Substitutions in an antibody Fv against a Dyella antitoxin-domain protein

The target was the antitoxin Xre/MbcA/ParS-like toxin-binding domain-containing protein from Dyella: MSQGIFRRIFQLAEQLEPNRTAVWDWLLHTHIDGFDGHTALEMVFADQGEQVVDMLEAALHDEDDKVLLGPSLSAPRRH

The starting Fv, numbered sequentially along each chain, was: VH: EVQLQQSGAELVRPGALVKLSCKASGFTFTSYPIHWVKQRPEQGLELIGWILPKIDTAIYDPKFQDKASITADTSSNTAYLQLSSLTSEDTAVYYCAREETPAKTYWGQGTTLTVSS VL: DIKMTQSPSSMSASLGESVTITCKASRDVGWQLSWYQQKPWKSPKTLIYYADELADGVPSRFSGSGSGQDYSLTISSLESDDTATYYCLQMYGDVFTFGSGTKLELK

Folding the sequences together gives this model.
């Protein structure tokens, strides 16, 4: 297990989605195609949390990469 | 209704091993992490570790890495906490909790472990 | 590890008063801070999550505040049922850590 992996994931995810309940729901329940349908939490427990970090970093730098995160973190915000 | 039913009180001798159980009902057991928490009066609440039952893999606080073993049995919807090489420091109430979000944490009733020398 | 320094360790107050309990984290915990109430021989109960969000069924006289490293729980209009031990919990680090607890007694 990489030290600080949850801290890194939360720091990145909160930049994409300020709604904290949505971040937790995404972490626990969103099945991600790029992870063979695993959730982000499953990836972390399987010692593959760096892949979650990489996907979040990609989404921060490119709007098109946000769709890879699933519905709770991929939706653009509008007023 | 979400319920976590913990096993009964244990009185054991130092050096022994004990396995505490936490049986879940009212939710999809494989979809939520289960936490184990130790409570001693002088030390308050301490996280031991947590498990993702779907993959039967646990993460531990380093203080408990050599003391505790957390497992899950998805056929019986039960999580387990095994404590080894028991000492008086292990005398405590042990809770299991299901974490859905920080807003929705469900706690078991607790199991009292007494290690008598 | 993120250390939580909770104060005071105990306090007494009268019915109808307000009290404030504080937790200081050794690092920024990113609003991932909850407050729990525990009565003797009972399991903890969530009061506040995400620093300032009230859990379902909790009276509005409980409130949370803070950010970064400094957080507080305020209980206004104290009632006898508020006699309990209160804990903060950070859920930001790799290992969640509790504050040491605050025992509140009503006079």
């Amino acid at each position: 297990m990489s030290q600080g992996i949850f801290r890194r994931i939360f720091q990145l995810a909160e930049q994409l989605e300020p709604n904290r309940t949505a971040v937790w729901d995404w972490l626990l329940h969103t099945h991600i195609d790029g992870f063979d349908g695993h959730t982000a939490l499953e990836m972390v427990f399987a010692d593959q949390g760096e892949q979650v970090v990489d996907m979040l970093e990609a989404a921060l730098h490119d709007e098109d990469d946000k769709v890879l995160l699933g519905p709770s973190l991929s939706a653009p915000r509008r007023h | 209704e979400v319920q976590l039913q913990q096993s009964g009180a244990e009185l054991v001798r130092p050096g022994a091993l004990v396995k505490l159980s936490c049986k879940a009902s009212g939710f999809t057991f494989t979809s939520y992490p289960i936490h184990w928490v130790k409570q001693r009066p002088e030390q308050g609440l301490e996280l031991i570790g947590w498990i993702l039952p779907k993959i039967d893999t646990a993460i531990y606080d380093p203080k408990f890495q050599d003391k505790a073993s957390i497992t899950a049995d998805t056929s019986s919807n039960t999580a387990y906490l095994q404590l080894s090489s028991l000492t008086s420091e292990d005398t405590a109430v042990y809770y299991c909790a299901r974490e859905e979000t920080p807003a929705k944490t469900y706690w078991g009733q607790g199991t009292t472990l007494t290690v008598s020398s | 590890d993120i250390k939580m320094t909770q104060s005071p360790s105990s306090m007494s107050a009268s019915l109808g008063e307000s009290v404030t309990i504080t937790c200081k984290a050794s690092r920024d915990v990113g609003w991932q801070l909850s407050w729990y109430q525990q009565k003797p021989w009972k399991s903890p109960k969530t009061l506040i999550y995400y620093a300032d969000e009230l859990a379902d069924g909790v009276p509005s006289r409980f409130s949370g505040s803070g950010s970064g490293q400094d957080y507080s729980l305020t209980i206004s209009s104290l009632e006898s049922d508020d006699t309990a031990t209160y804990y903060c919990l950070q859920m930001y680090g790799d290992v969640f850590t509790f504050g040491s607890g605050t025992k509140l007694e009503l006079k």

All structures and binding outcomes described here came from computational prediction and were not measured.

The first mutant, heavy-chain W50M with light-chain D94S, was computed to be unfavorable. In the parent sequence, Trp50 of CDR-H2 lay against target Phe6, Leu41 and Phe45, while Asp94 of CDR-L3 hydrogen-bonded to the target backbone at Gly4 and Ile5. The mutant could not be placed reliably. Methionine lacks the broad ring and serine the charge, so either loss could have mattered.

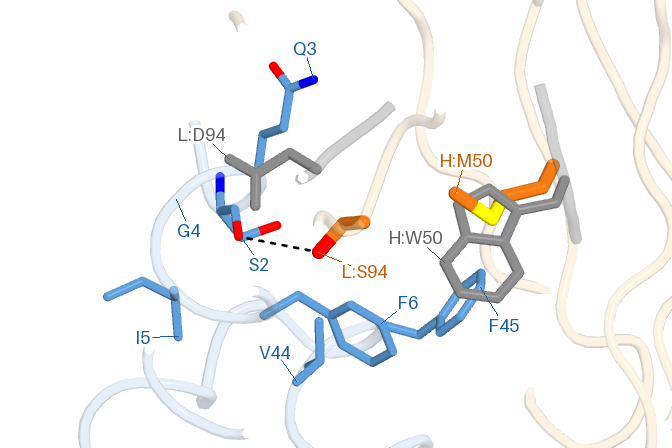
Light-chain D94S and heavy-chain W50M near target Gly4, Ile5, Phe6 and Phe45, with old side chains gray, new ones orange and target residues blue. Dashes in these pictures mark polar contacts in a single prediction; only those that persist from model to model count as bonds in the text.

Heavy-chain Y32F and I59Y together were computed to be unfavorable. Tyr32 of CDR-H1 had rested against target His29, and Ile59 of CDR-H2 against Met1 and Phe45. One substitution removed a hydroxyl and the other put a large ring in place of a compact branch, but the modelled complex was too uncertain to show which was responsible.

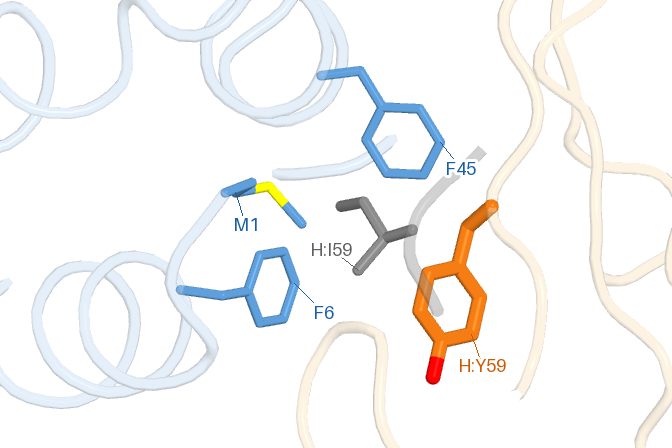
Heavy-chain I59Y with target Met1, Phe6 and Phe45.

Pairing heavy-chain K54G with light-chain F96G was computed to be strongly unfavorable. Lys54 of CDR-H2 had formed a salt bridge with target Glu42, and Phe96 of CDR-L3 had met Trp24. No dependable binding mode emerged. Glycine supplies neither charge nor aromatic surface, and it may also have loosened both loops.

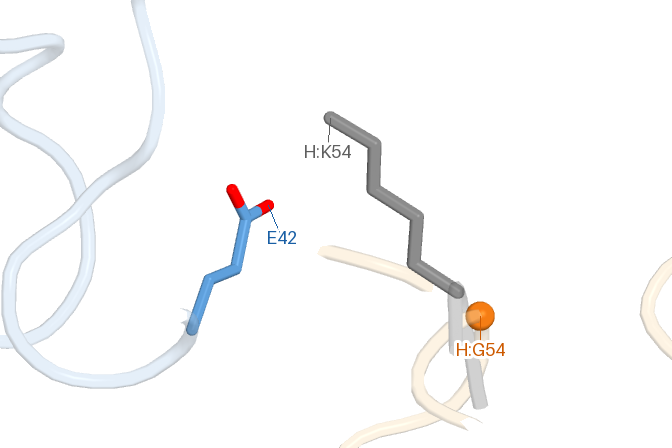
Heavy-chain K54G, laid onto the parent pose, with target Glu42.

The mutant carrying heavy-chain T57I and P102E was computed to be markedly unfavorable. Thr57 of CDR-H2 had touched target Phe45, and Pro102 of CDR-H3 had lain against Trp24. The new contacts were unresolved. Isoleucine seems compatible with a phenylalanine neighbor, so I would sooner suspect the exchange of a rigid, nonpolar proline for a flexible acid.

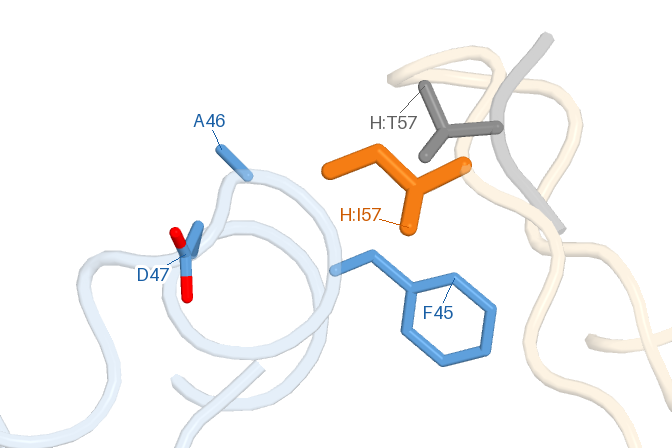
Heavy-chain T57I, laid onto the parent pose, with target Phe45, Ala46 and Asp47.

Heavy-chain L52V with light-chain D94F was computed to be very unfavorable. Leu52 of CDR-H2 had spanned target Leu41, Glu42 and Phe45, which a shorter valine might struggle to do. Phenylalanine at light-chain 94 had no polar group to replace the aspartate that met the target backbone. The mutant's position on the target remained uncertain.

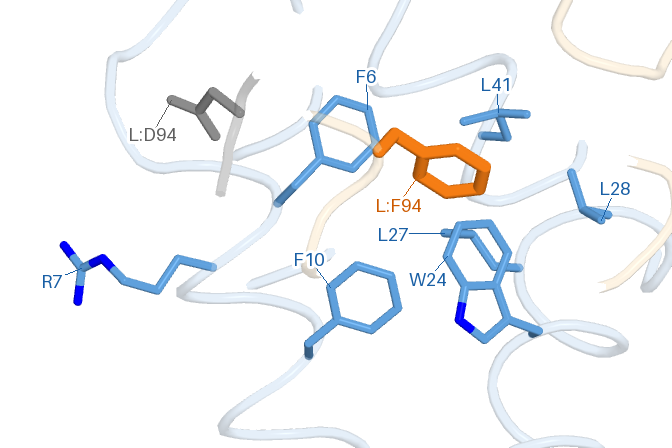
Light-chain D94F, laid onto the parent pose, with target residues including Phe6, Phe10 and Trp24.

The combination of heavy-chain P33S and light-chain Y92F was computed to be unfavorable. Pro33 of CDR-H1 had sat against target Leu28 and Leu41, a nonpolar setting that offers serine little. Tyr92 of CDR-L3 had contacted Arg7 and Phe10 and hydrogen-bonded to Gln11. Phenylalanine kept the ring without the hydroxyl, but no trustworthy complex showed what it did.

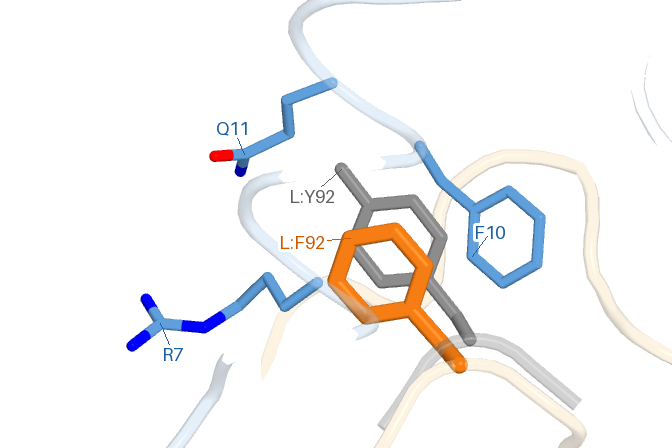
Light-chain Y92F with target Arg7, Phe10 and Gln11.

Heavy-chain P33I with L52F was computed to be unfavorable as well. Ile33 kept the contact with target Leu41 but lost Leu28, while Phe52 met Leu41, Glu42 and Phe45 just as leucine had. Across the interface, light-chain Tyr50 lost its hydrogen bond to the backbone of target Arg20. The extra bulk found no new partners and may have shifted the Fv.

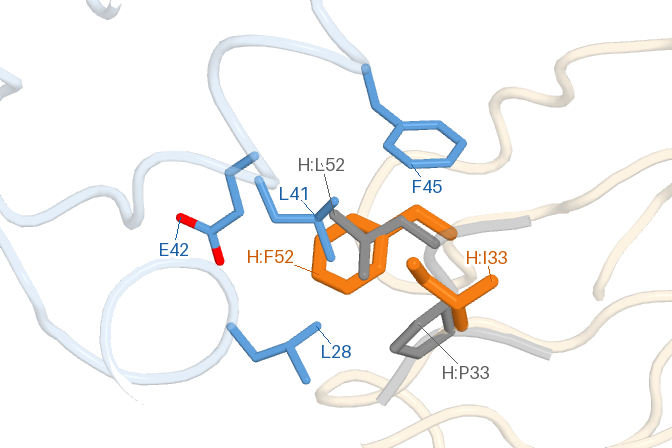
Heavy-chain L52F and P33I with target Leu28, Leu41, Glu42 and Phe45.

Introducing heavy-chain T57Q and light-chain F96Y was computed to be strongly unfavorable. Both substitutions brought longer, more polar side chains to positions that had faced target rings, Phe45 and Trp24 respectively. Burying an unpaired amide or hydroxyl is costly, although without a reliable structure that explanation remained a guess.

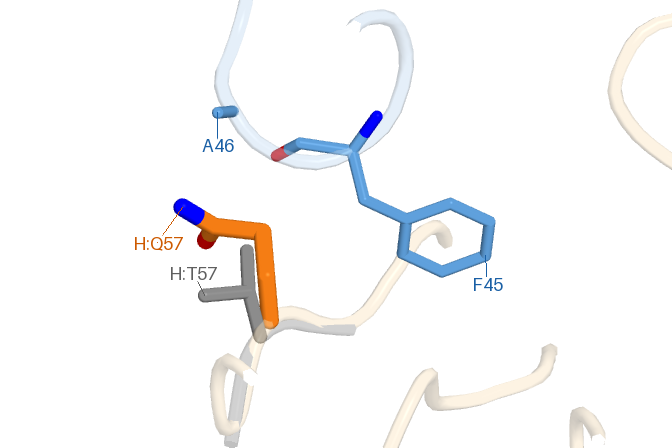
Heavy-chain T57Q, laid onto the parent pose, with target Phe45 and Ala46.

Heavy-chain Y32Q with light-chain Y92Q was computed to be highly unfavorable, and its binding mode was unsettled. Flexible amides replaced the rings that had met target His29 on one side and Arg7 and Phe10 on the other. This pair fared worse than either mutant with phenylalanine at one of these sites, but the accompanying substitutions differed.

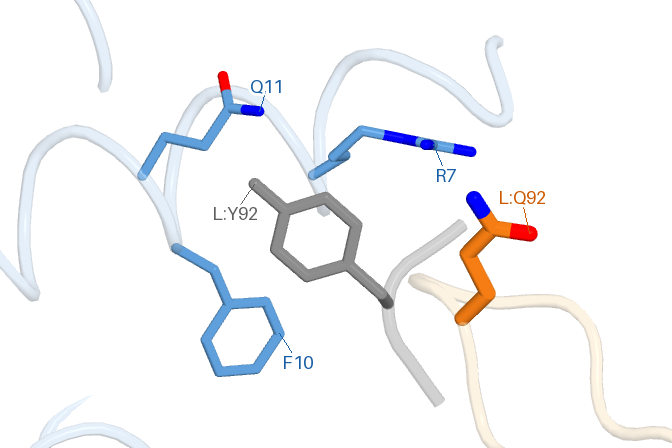
Light-chain Y92Q with target Arg7, Phe10 and Gln11.

For heavy-chain P33Y with light-chain W31Q, the change was computed to be very unfavorable. Tyrosine may have been too large for the proline's place beside target Leu28 and Leu41. Glutamine, meanwhile, removed the CDR-L1 ring that had lain against Arg20, and aromatic faces are good partners for arginine. The prediction gave no firm placement to check either idea.

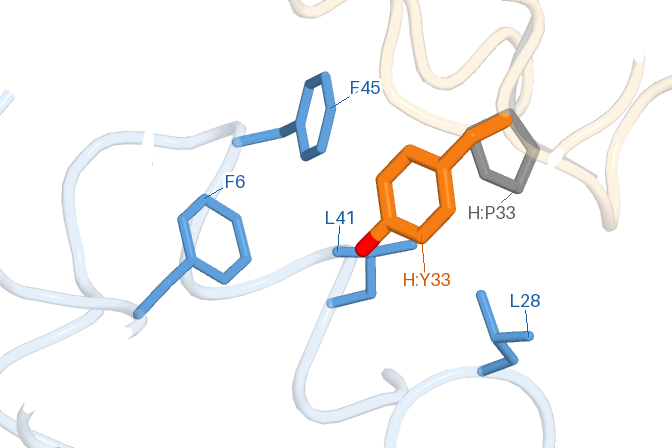
Heavy-chain P33Y, laid onto the parent pose, with target Phe6, Leu28, Leu41 and Phe45.

Heavy-chain P102V and light-chain W31Y were together computed to be unfavorable. Val102 touched target Thr21 instead of Trp24, while Tyr31 stayed against Arg20. Light-chain Asp52 gained a salt bridge with Arg20, and light-chain Tyr92 a hydrogen bond to the Arg7 backbone. However, heavy-chain Leu52 left Leu41, light-chain Gln32 lost its hydrogen bond to Trp24, and light-chain Asp94 no longer nestled against Gly4. These losses apparently outweighed the gains.

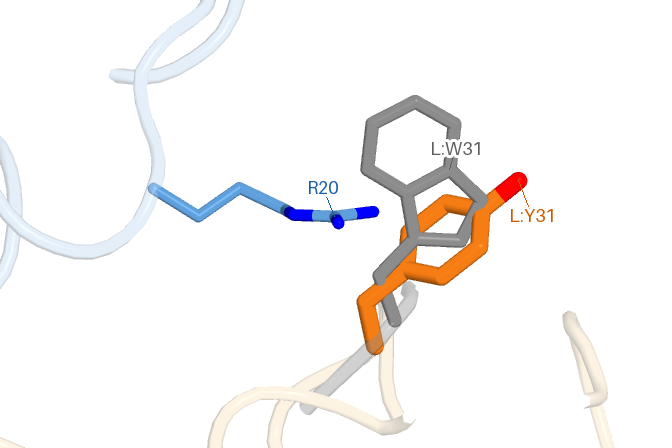
Light-chain W31Y with target Arg20.

The mutant with heavy-chain P102Y and light-chain M91I was computed to be unfavorable. Pro102 and the CDR-L3 residue Met91 had both bordered target Trp24. A bulky ring and a stiffer, branched side chain could each have disturbed the fit around that tryptophan, but the model was too doubtful to tell.

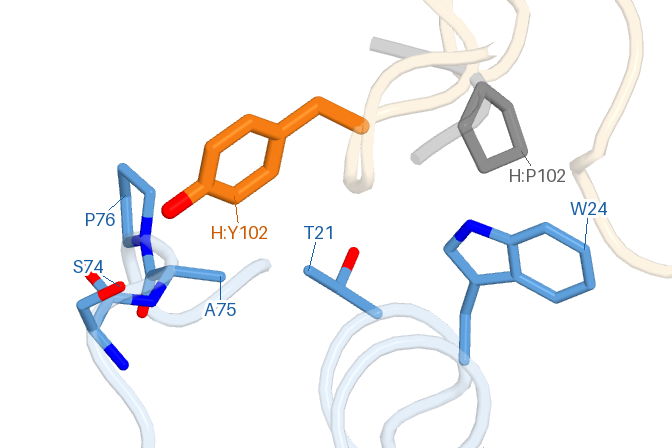
Heavy-chain P102Y with target residues including Thr21 and Trp24.

Heavy-chain P102E with light-chain Y50R was computed to be strongly unfavorable and yielded no credible complex. Tyr50 of CDR-L2 had contacted target Arg20, Thr21 and Trp24, with hydrogen bonds to Arg20. An arginine there would have brought like charges together. Both mutants containing P102E fared very poorly, which cast suspicion on the glutamate without isolating it.

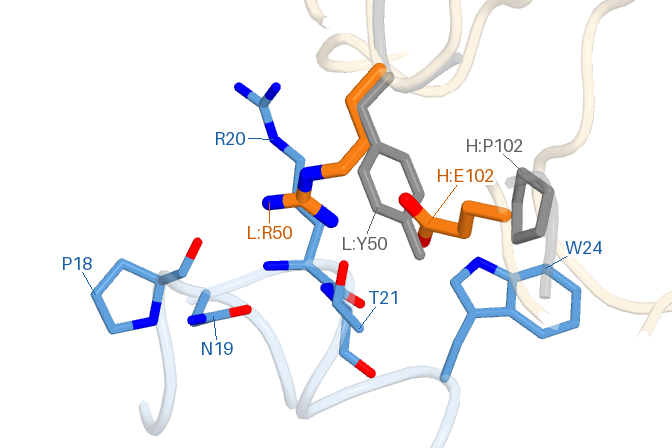
Light-chain Y50R and heavy-chain P102E, laid onto the parent pose, with target residues including Arg20, Thr21 and Trp24.

Heavy-chain I51V with L52R was computed to be markedly unfavorable. Ile51 had only grazed target Phe45, making position 52 the likelier cause. Arginine might in principle have paired with Glu42, but it also put a charge beside Leu41 and Phe45, where leucine had fitted. The mutant's contacts could not be established.

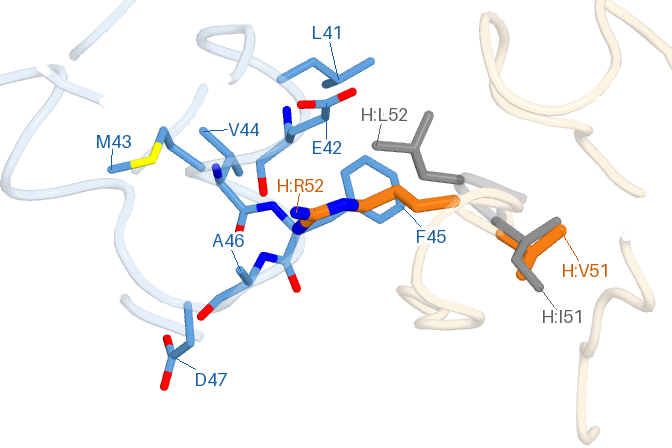
Heavy-chain L52R and I51V, laid onto the parent pose, with target residues including Leu41, Glu42 and Phe45.

Combining heavy-chain P102V with light-chain Y92V was computed to be unfavorable. Val92 touched target Arg7 and made a main-chain hydrogen bond with it, but gave up Phe10 and Gln11. As in the earlier P102V mutant, Val102 traded Trp24 for Thr21, light-chain Asp52 paired with Arg20, and light-chain Asp94 lost its close fit against Gly4. The recurrence suggested that P102V drove this rearrangement.

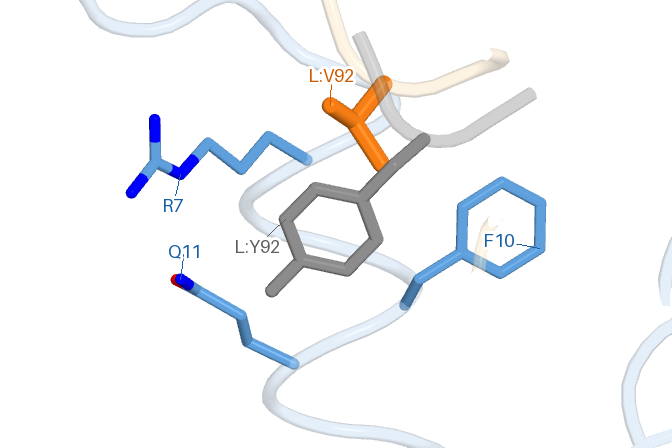
Light-chain Y92V with target Arg7, Phe10 and Gln11.

Light-chain Y50P with Y92D was computed to be favorable, and this mutant became the parent sequence. Asp92 exchanged the tyrosine's contacts for a salt bridge with target Arg7. Pro50 still touched Arg20 but lost the hydrogen bonds and the contacts with Thr21 and Trp24. Heavy-chain Trp50 and Glu99 now reached Trp24, and light-chain Met91 reached Phe6, while light-chain Gln32 lost its hydrogen bond to Trp24 and light-chain Asp94 let go of Gly4. The charge match with Arg7, which phenylalanine, glutamine and valine could not offer, was the most plausible source of the gain, though it was not tested alone.

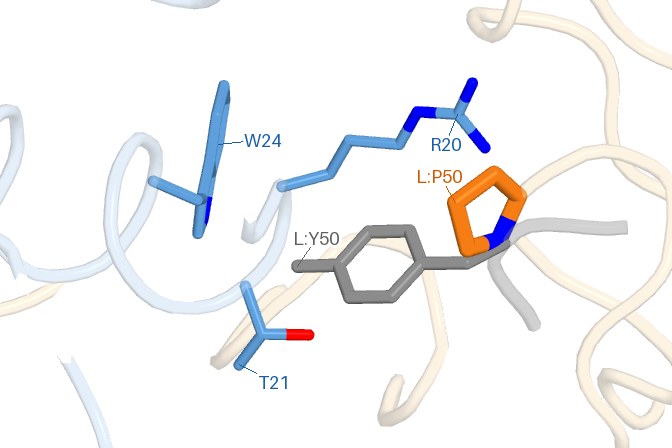
Light-chain Y50P with target Arg20, Thr21 and Trp24.

On this parent, heavy-chain E99L with light-chain P50Y was computed to be favorable, and both substitutions were kept along with Asp92. The restored Tyr50 lay against target Arg20 and Trp24 and hydrogen-bonded to Thr21. Leu99 of CDR-H3 made no persistent target contact, whereas the glutamate had touched Trp24. Light-chain Trp31 and Gln32 closed onto Trp24 and light-chain Asp94 returned to Gly4, while heavy-chain Trp50 left Trp24 and light-chain Met91 left Phe6. The gain could have come from the recovered ring, from removing an acid near the tryptophan, or from both.

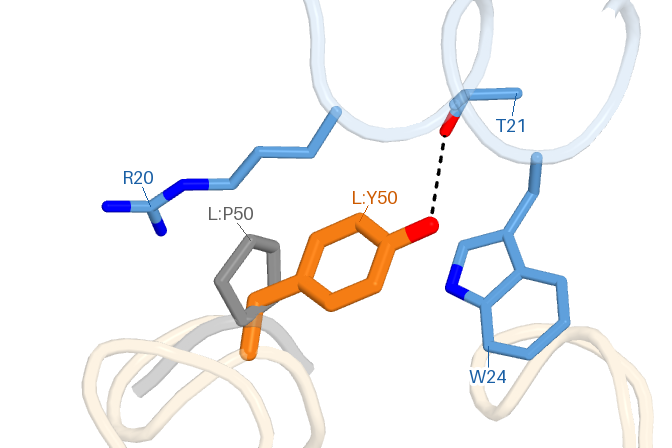
Light-chain P50Y with target Arg20, Thr21 and Trp24.

This mutant was the best overall. It differed from the start only by heavy-chain E99L and light-chain Y92D, which together were computed to be strongly favorable, although confidence in the modelled interface was moderate.

Its sequence was: VH: EVQLQQSGAELVRPGALVKLSCKASGFTFTSYPIHWVKQRPEQGLELIGWILPKIDTAIYDPKFQDKASITADTSSNTAYLQLSSLTSEDTAVYYCARLETPAKTYWGQGTTLTVSS VL: DIKMTQSPSSMSASLGESVTITCKASRDVGWQLSWYQQKPWKSPKTLIYYADELADGVPSRFSGSGSGQDYSLTISSLESDDTATYYCLQMDGDVFTFGSGTKLELK

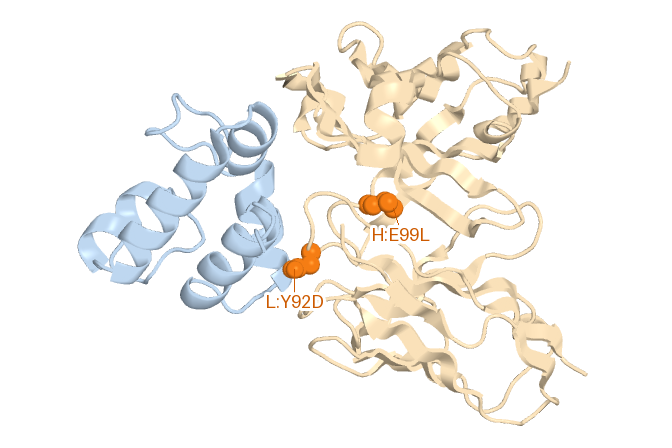
The final complex, with the target pale blue, the Fv pale orange and side chains that differ from the start as orange spheres.

For this target, the predictions favored nonpolar heavy-chain side chains over Phe6, Leu28, Leu41 and Phe45. Pro33, Trp50, Leu52, Ile55 and Ile59 covered that surface, flanked by Lys54 paired with target Glu42 and Tyr32 against His29. Around target Arg20 and Trp24 they favored the light-chain aromatics Trp31 and Tyr50, which also hydrogen-bonded to Glu14 and Thr21 respectively, with light-chain Gln32 and heavy-chain Thr101 adding to the cover of Trp24. Near the target's N terminus they favored light-chain acids: Asp92 and Asp28 paired with Arg7, despite the nearby like charge of light-chain Arg27, and Asp94 bonded to the backbone of Ile5 and Phe6. Leucine at heavy-chain 99 belonged to the best design, with any benefit probably indirect.

The predictions argued against resizing heavy-chain Pro33 or Leu52, putting charge on the nonpolar surface, placing arginine opposite target Arg20, and stripping away heavy-chain Lys54 or light-chain Asp94. Every mutant that replaced heavy-chain Pro102 also fared worse, and since that proline was not a contact in the final model, it may have served mainly to shape CDR-H3. Because substitutions were always made in pairs, these preferences for individual positions remained inferences.